Student: The target is an Ldh family oxidoreductase from Salmonella enterica: MKVAFEELKGAFYRVLRSRNIAEDTADACAEMFARTTESGVYSHGVNRFPRFIQQLDNGDIIPDAKPQRVTSLGAIEQWDAQRAIGNLTAKKMMDRAIELASDHGIGLVALRNANHWMRGGSYGWQAAEKGYIGICWTNSIARSE

The starting antibody Fv, numbered sequentially along each chain, is: VH: EVQLVQSGAEVKKPGESLKISCKGSGYTFTLYQIHWVRQAPGQRLEWMGSINPADGETAYNQKFKDRFVFSLDTSVSTAYLQISSLKAEDTAVYYCARVNVNALDYWGQGTTVTVSS VL: DIQMTQSPSSVSASVGDRVTITCSASQGDVKVINWYQQKPGKAPKLLIYHANKLQSGVPSRFSGSGSGTDFTLTISSLQPEDFATYYCQYMHRSTITFGGGTKLEIK

The predicted pose of the binder on its target:
Amino acid sequence: MKVAFEELKGAFYRVLRSRNIAEDTADACAEMFARTTESGVYSHGVNRFPRFIQQLDNGDIIPDAKPQRVTSLGAIEQWDAQRAIGNLTAKKMMDRAIELASDHGIGLVALRNANHWMRGGSYGWQAAEKGYIGICWTNSIARSE
Amino acid sequence: EVQLVQSGAEVKKPGESLKISCKGSGYTFTLYQIHWVRQAPGQRLEWMGSINPADGETAYNQKFKDRFVFSLDTSVSTAYLQISSLKAEDTAVYYCARVNVNALDYWGQGTTVTVSS
Amino acid sequence: DIQMTQSPSSVSASVGDRVTITCSASQGDVKVINWYQQKPGKAPKLLIYHANKLQSGVPSRFSGSGSGTDFTLTISSLQPEDFATYYCQYMHRSTITFGGGTKLEIK
């Protein structure tokens, strides 16, 4: 069945707005979920969206939180995600890594207190589209590494 | 007009059981968790736990793990609190409320429960 | 494990006064706090969500502020209908913690 991208994004957006998520944040988040679903990655798109809403309601995700830089050493930075929305945060951190790479030849951003990134491949493509090699790694299980 | 309407006041004797209902209307019931909050006479609000209508998942305050059971009938958009083996200390007003991004944005009117010998 | 301590436990003030109620967390990982008003014999009512956002239908004389471990609810010009008990609330991993409440008496 051909479901318009705009219909799917609209449904996600309405649910996010019912949770009083700011318009900019709701639009960006709905777009990312719709894009992931449109590309056929349902496990991190439409099928993940109910759990994402549950995490918002449980206080696991803090929608107004913003990542904060903790440490800076040249091309290497450590950031605290402050339990912000995971996919939006991952996108911002890759943008930051690209900025560092433009200045230093390489950029590395490590992130703690982060929520699930959804589709990890999205951020590699983000870097490639700007002419960089993007390497992403995350621990989906809390391990001592 | 989101509303949560609870069942009426109960007067019970120790050892009896009761079941409080909380019917939601004006919103999609399965999209919001229901939380239960107790308030003994003259006391503070006390969180008892929650139930998620989407999958039936519950969370209980450790204090209330024993005699208190949350349940649902999603076909009639209703959450239930069952209290068994009632004690005098269970005398309180019991509220249901729905959560919206970690806030309890709408509350039921409360159900007054009196347990006396 | 996070406890919310409210102060003062009670306050008496006149119509038109500015009133501030404080809520302090026992640990520094509290990012979001909510405020409720409860009148005698009535259910609590959400006033402020996420520290500083006003719930729909709540008068603008109510405001919230704070971050980290310390949060405040302010009533800029007290009205007779503001006689109530006020509670702060935090939520983490499906667990809710309420403050002890602040009883506000209007003279």

Tutor: All structures and binding effects here are computed and would need experimental confirmation.

Student: In the first trial, what do heavy-chain Y32F and Q33E do to binding?

Tutor: They are predicted to weaken it greatly. Tyr32 hydrogen-bonds to target Ser18 and rests against Arg19, while Gln33 hydrogen-bonds to target Asn58. Phenylalanine lacks the hydroxyl, and glutamate adds charge. Either could matter, but the variant has no reliable placement. The starting sequence remains the working design.

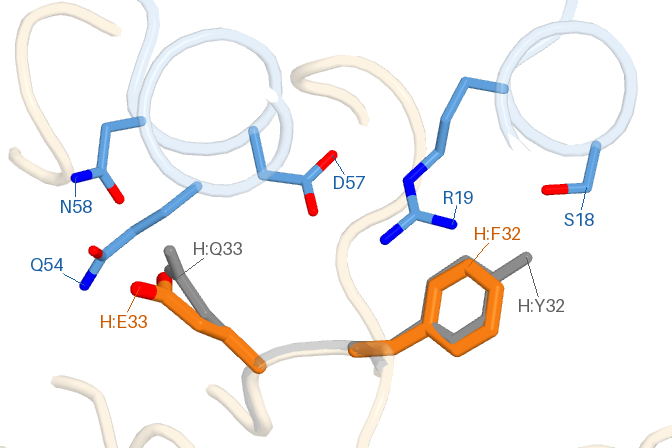
Heavy-chain Y32F and Q33E overlaid on the earlier pose near target Ser18, Arg19 and Asn58, with old side chains gray, new ones orange and target residues blue. In every panel, a dashed line is a polar contact in that particular model; a bond that most other predictions lack is treated as absent in the text.

Student: Gain, loss or no change from heavy-chain Y32R and N100R with light-chain Y90A?

Tutor: A large predicted loss. Tyr32 and Asn100 both hydrogen-bond to target Ser18 and touch Arg19, while Tyr90 only grazes target Arg83. New arginines might repel Arg19, though the variant's position is too uncertain to tell.

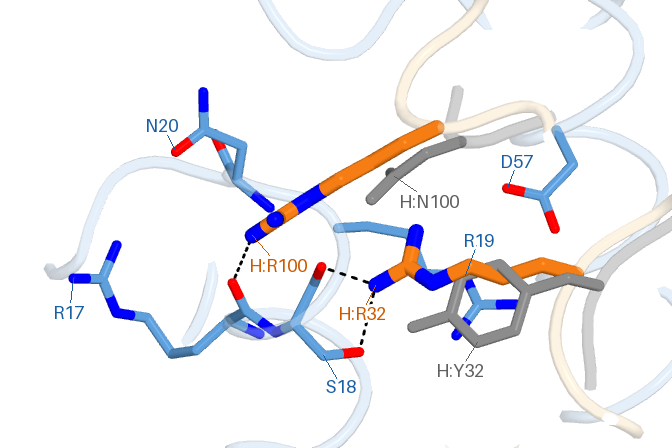
Heavy-chain N100R and Y32R with target Ser18, Arg19 and Asn20.

Student: Does the antibody bind better with heavy-chain D55L and light-chain S94N?

Tutor: Yes, it is predicted to, and this becomes the working design. Asp55 in CDR-H2 has no steady partner, whereas leucine lies against target Arg51 and Gln54. Heavy-chain Glu57 also gains a salt bridge to Arg51. Asn94 trades serine's hydrogen bonds to target Asn58 for simple contact, and light-chain Asp29 loses its backbone bond to target Arg83. The leucine plausibly drives the gain, but is not tested alone.

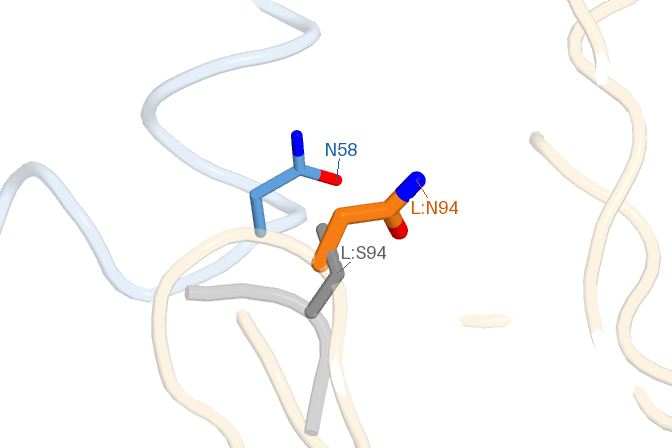
Light-chain S94N with target Asn58.

Student: What do heavy-chain N52S and light-chain M91Y and R93N do?

Tutor: They sharply weaken predicted binding. Asn52 only brushes target Gln54, Met91 fits against target Asp57 and Asn58, and Arg93 makes a backbone hydrogen bond to target Asp60. A rigid ring may fit worse than flexible methionine, but no trustworthy pose shows this.

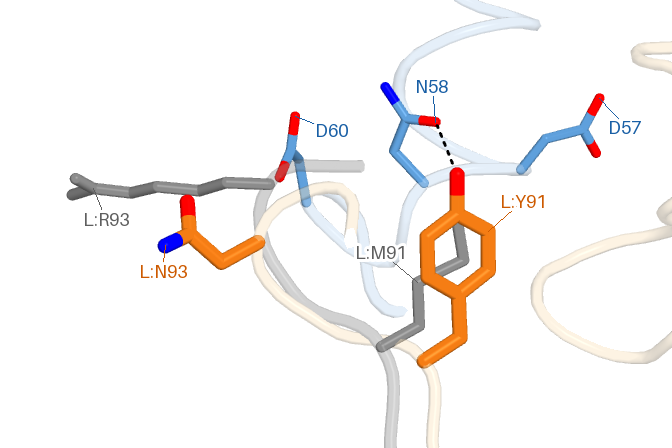
Light-chain M91Y and R93N with target Asp57, Asn58 and Asp60.

Student: Gain, loss or no change from heavy-chain Y32L with light-chain K31R and K53R?

Tutor: A large computed loss, with the new contacts unresolved. Leucine cannot reproduce Tyr32's hydrogen bond to target Ser18. Lys31 touches target Ile62 and hydrogen-bonds to Gln82, and Lys53 pairs with target Asp64. Arginine keeps their charge but changes shape, so any of these mutations could contribute.

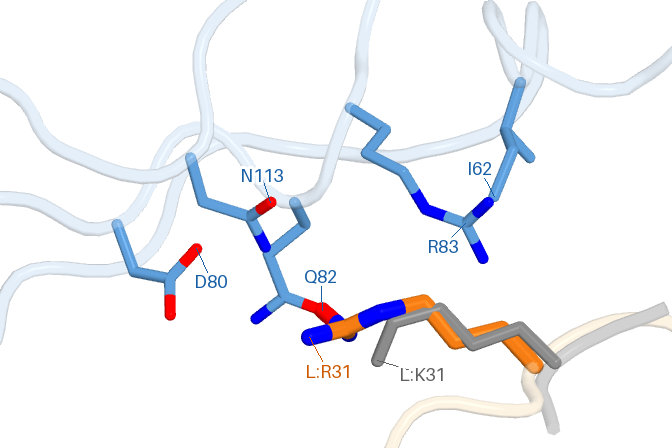
Light-chain K31R with target Ile62, Gln82 and Arg83.

Student: Is binding better with heavy-chain N52Q and V99H plus light-chain H92W?

Tutor: No, it is predicted to be far worse. Asn52 skims target Gln54, Val99 sits against target Asp57, and His92 hydrogen-bonds to target Arg83. Every replacement is larger, so crowding is possible, but the variant cannot be placed with confidence.

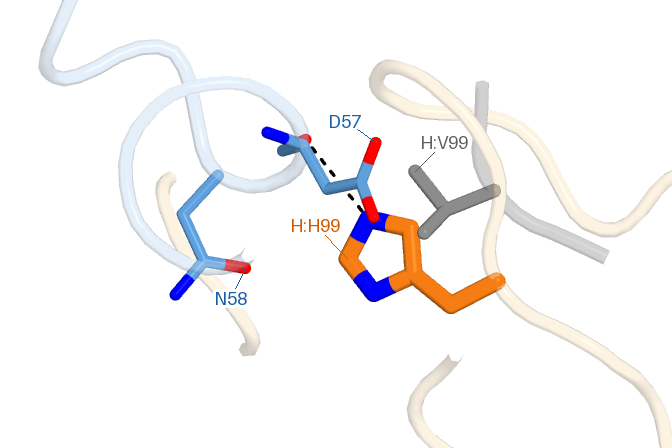
Heavy-chain V99H with target Asp57 and Asn58.

Student: What do light-chain H92R and N94S do?

Tutor: They strengthen predicted binding, and both enter the working design. In CDR-L3, Arg92 gives up histidine's hydrogen bond to target Arg83 but forms a salt bridge with Asp60 and a backbone bond with Asn58. It also lies against Arg83, a like charge that the nearby acid may offset. The restored Ser94 hydrogen-bonds to Asn58 again, and heavy-chain Leu55 now reaches target Pro50.

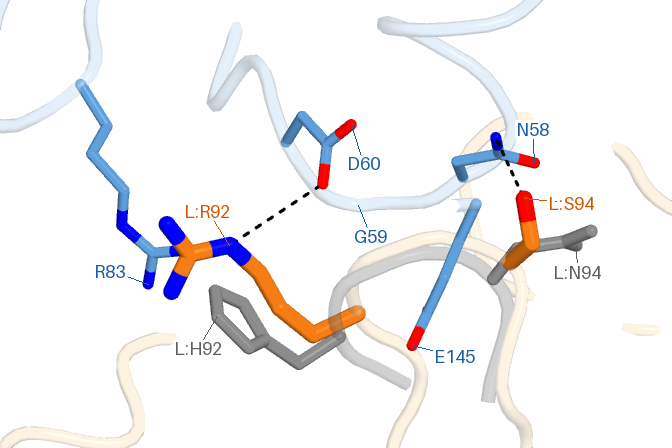
Light-chain H92R and N94S with target Asn58, Asp60 and Arg83.

Student: Gain, loss or no change from heavy-chain L31E with light-chain M91S and R92Q?

Tutor: A predicted loss. Glu31 keeps the backbone bond to target Arg19 and adds a salt bridge to Arg14. However, little Ser91 gives up methionine's close fit against target Asp57 and Asn58, and neutral Gln92 retains only the backbone bond to Asn58. Those losses seem to outweigh the new charge pair.

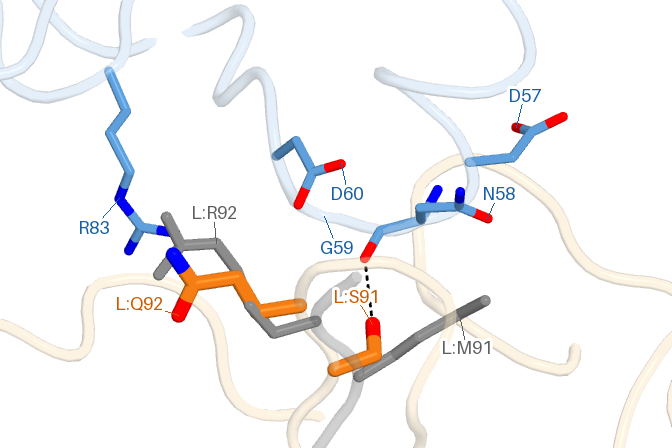
Light-chain R92Q and M91S with target Asp57, Asn58, Asp60 and Arg83.

Student: Does it bind better with heavy-chain N100R and V101G?

Tutor: No, far worse in the prediction. These CDR-H3 positions keep their hydrogen bonds to target Ser18 and Asp57, respectively. But Arg100 loses asparagine's contact with target Arg19, and glycine vacates the space valine fills among Arg19, Leu56 and Pro63. Heavy-chain Tyr32 also loses its bond to Ser18. Side-chain fit appears to matter greatly here.

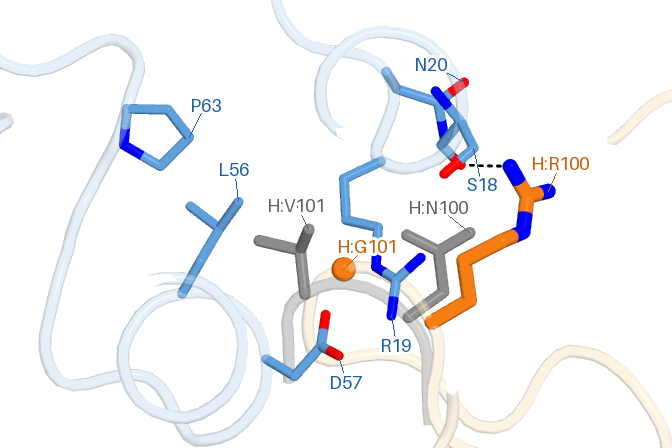
Heavy-chain V101G and N100R with target Ser18, Arg19, Leu56, Asp57 and Pro63.

Student: What do heavy-chain N102G and light-chain V32Y and R93S do?

Tutor: They strengthen modelled binding, and all three join the working design. Gly102 preserves the backbone bond to target Asp57. Val32 in CDR-L1 has no steady contact by now, but tyrosine reaches target Ile62 and Pro63 and hydrogen-bonds to Asp64. Ser93 keeps the backbone bonds to target Asn58 and Asp60 and adds a side-chain bond to Asp60. These additions probably outweigh light-chain Ser94 losing its bond to Asn58.

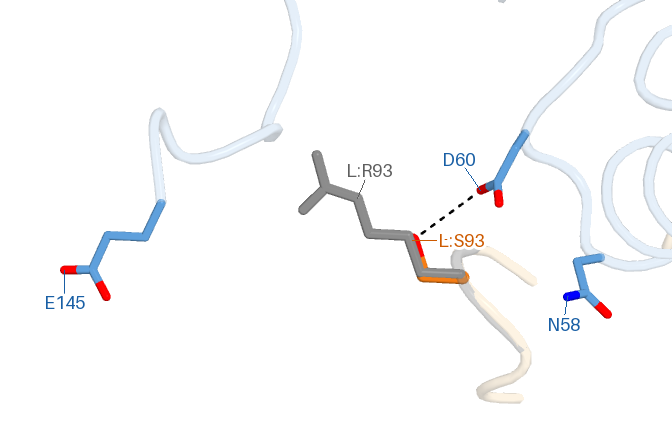
Light-chain R93S with target Asn58 and Asp60.

Student: Gain, loss or no change from heavy-chain V101G and light-chain S94N?

Tutor: A large predicted loss, with no dependable pose. Ser94 now only grazes target Asn58, and asparagine there featured in an earlier improvement. That points toward the removal of Val101 from among target Arg19, Leu56 and Pro63, without proving it.

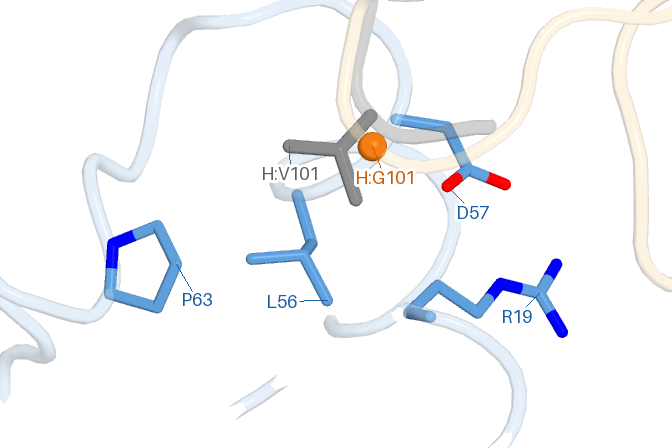
Heavy-chain V101G with target Arg19, Leu56, Asp57 and Pro63.

Student: Is binding better with heavy-chain N52R and N100D?

Tutor: No, it is expected to be far worse. Asn52 hardly meets target Gln54, and the variant's contacts are too uncertain to explain the result. Aspartate might seem suited to target Arg19, but it lacks the amide donor that Asn100 probably offers the Ser18 backbone.

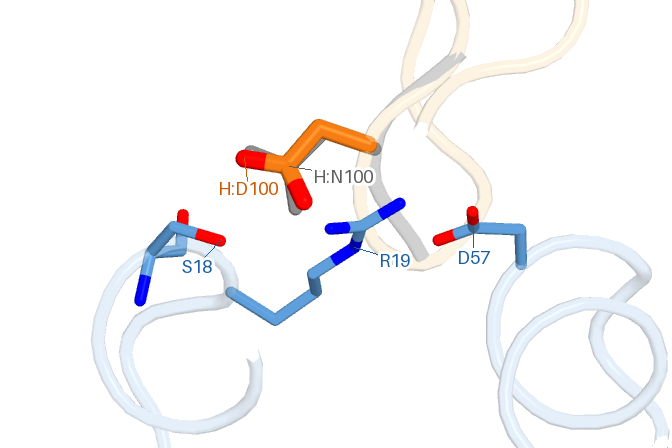
Heavy-chain N100D overlaid on the earlier pose near target Ser18, Arg19 and Asp57.

Student: What do heavy-chain G102L and light-chain R92N and S94V do?

Tutor: They weaken predicted binding. Leu102 keeps the backbone bond to target Asp57 and adds contact with Asn58 and Gly59. Yet Asn92 loses the salt bridge to target Asp60 and the contact with Arg83, and Val94 loses serine's faint touch on Asn58. Heavy-chain Glu57's hydrogen bond to target Gln54 also goes. The missing arginine is a plausible cause, as in the R92Q trial.

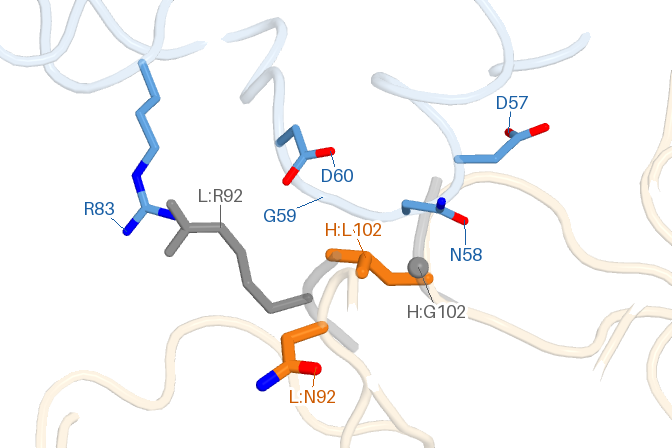
Heavy-chain G102L and light-chain R92N with target Asp57, Asn58, Gly59, Asp60 and Arg83.

Student: Gain, loss or no change from light-chain Y49H and Y90L?

Tutor: A computed loss. Framework position 49 just brushes target Asn20 either way, and Leu90 loses tyrosine's marginal contact with target Arg83. Elsewhere, light-chain Arg92 loses its salt bridge to target Asp60, and light-chain Tyr32 its contact with target Pro63. The replaced tyrosines may help position the binding loops.

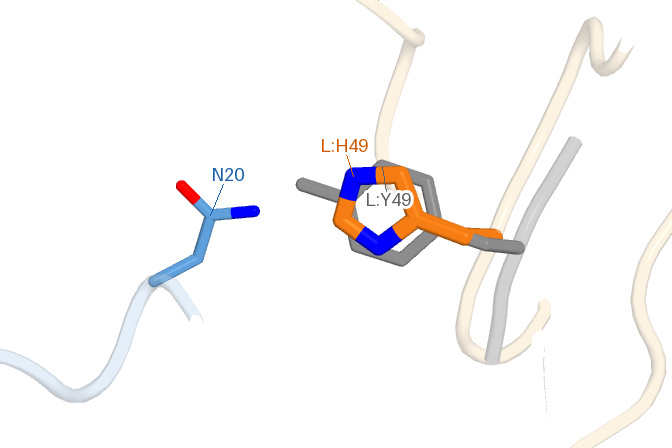
Light-chain Y49H with target Asn20.

Student: Which design is best overall?

Tutor: The one with heavy-chain D55L and N102G and light-chain V32Y, H92R and R93S. It is predicted to bind far better than the start, with moderate confidence in its interface: VH: EVQLVQSGAEVKKPGESLKISCKGSGYTFTLYQIHWVRQAPGQRLEWMGSINPALGETAYNQKFKDRFVFSLDTSVSTAYLQISSLKAEDTAVYYCARVNVGALDYWGQGTTVTVSS VL: DIQMTQSPSSVSASVGDRVTITCSASQGDVKYINWYQQKPGKAPKLLIYHANKLQSGVPSRFSGSGSGTDFTLTISSLQPEDFATYYCQYMRSSTITFGGGTKLEIK

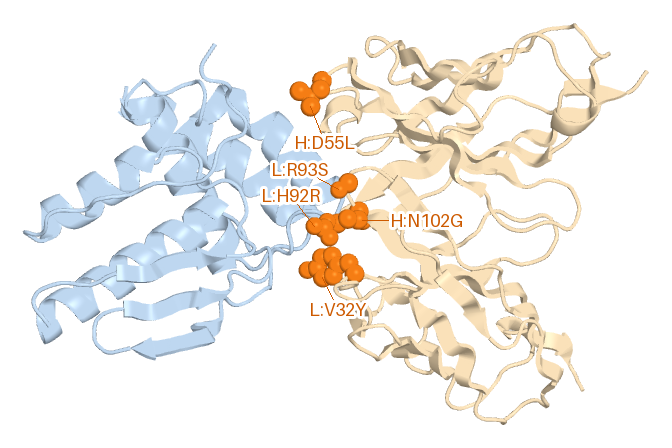
The final complex, with the target pale blue, the antibody pale orange and side chains differing from the start as orange spheres.

Student: What does this target want from a binder?

Tutor: The predictions favor a heavy chain with hydrogen-bonding Tyr32 and Asn100 at target Ser18 and Arg19, and hydrophobic Val101 among Arg19, Leu56 and Pro63. Heavy-chain Leu55 covers target Pro50, Arg51 and Gln54, with acidic Glu57 pairing with Arg51. Target Asp57 and Asn58 take backbone bonds, a polar partner in heavy-chain Gln33 and close contact from light-chain Met91.

On the light chain, they favor aromatic Tyr32 across target Ile62, Pro63 and Asp64, positive Arg92 and hydroxyl-bearing Ser93 at Asp60, and salt bridges from Asp29 to Arg83 and Lys53 to Asp64.

They disfavor removing heavy-chain Val101's side chain, replacing heavy-chain Tyr32 or Asn100, and swapping light-chain Arg92 for a neutral amide. Since mutations always come in groups, each preference remains an inference.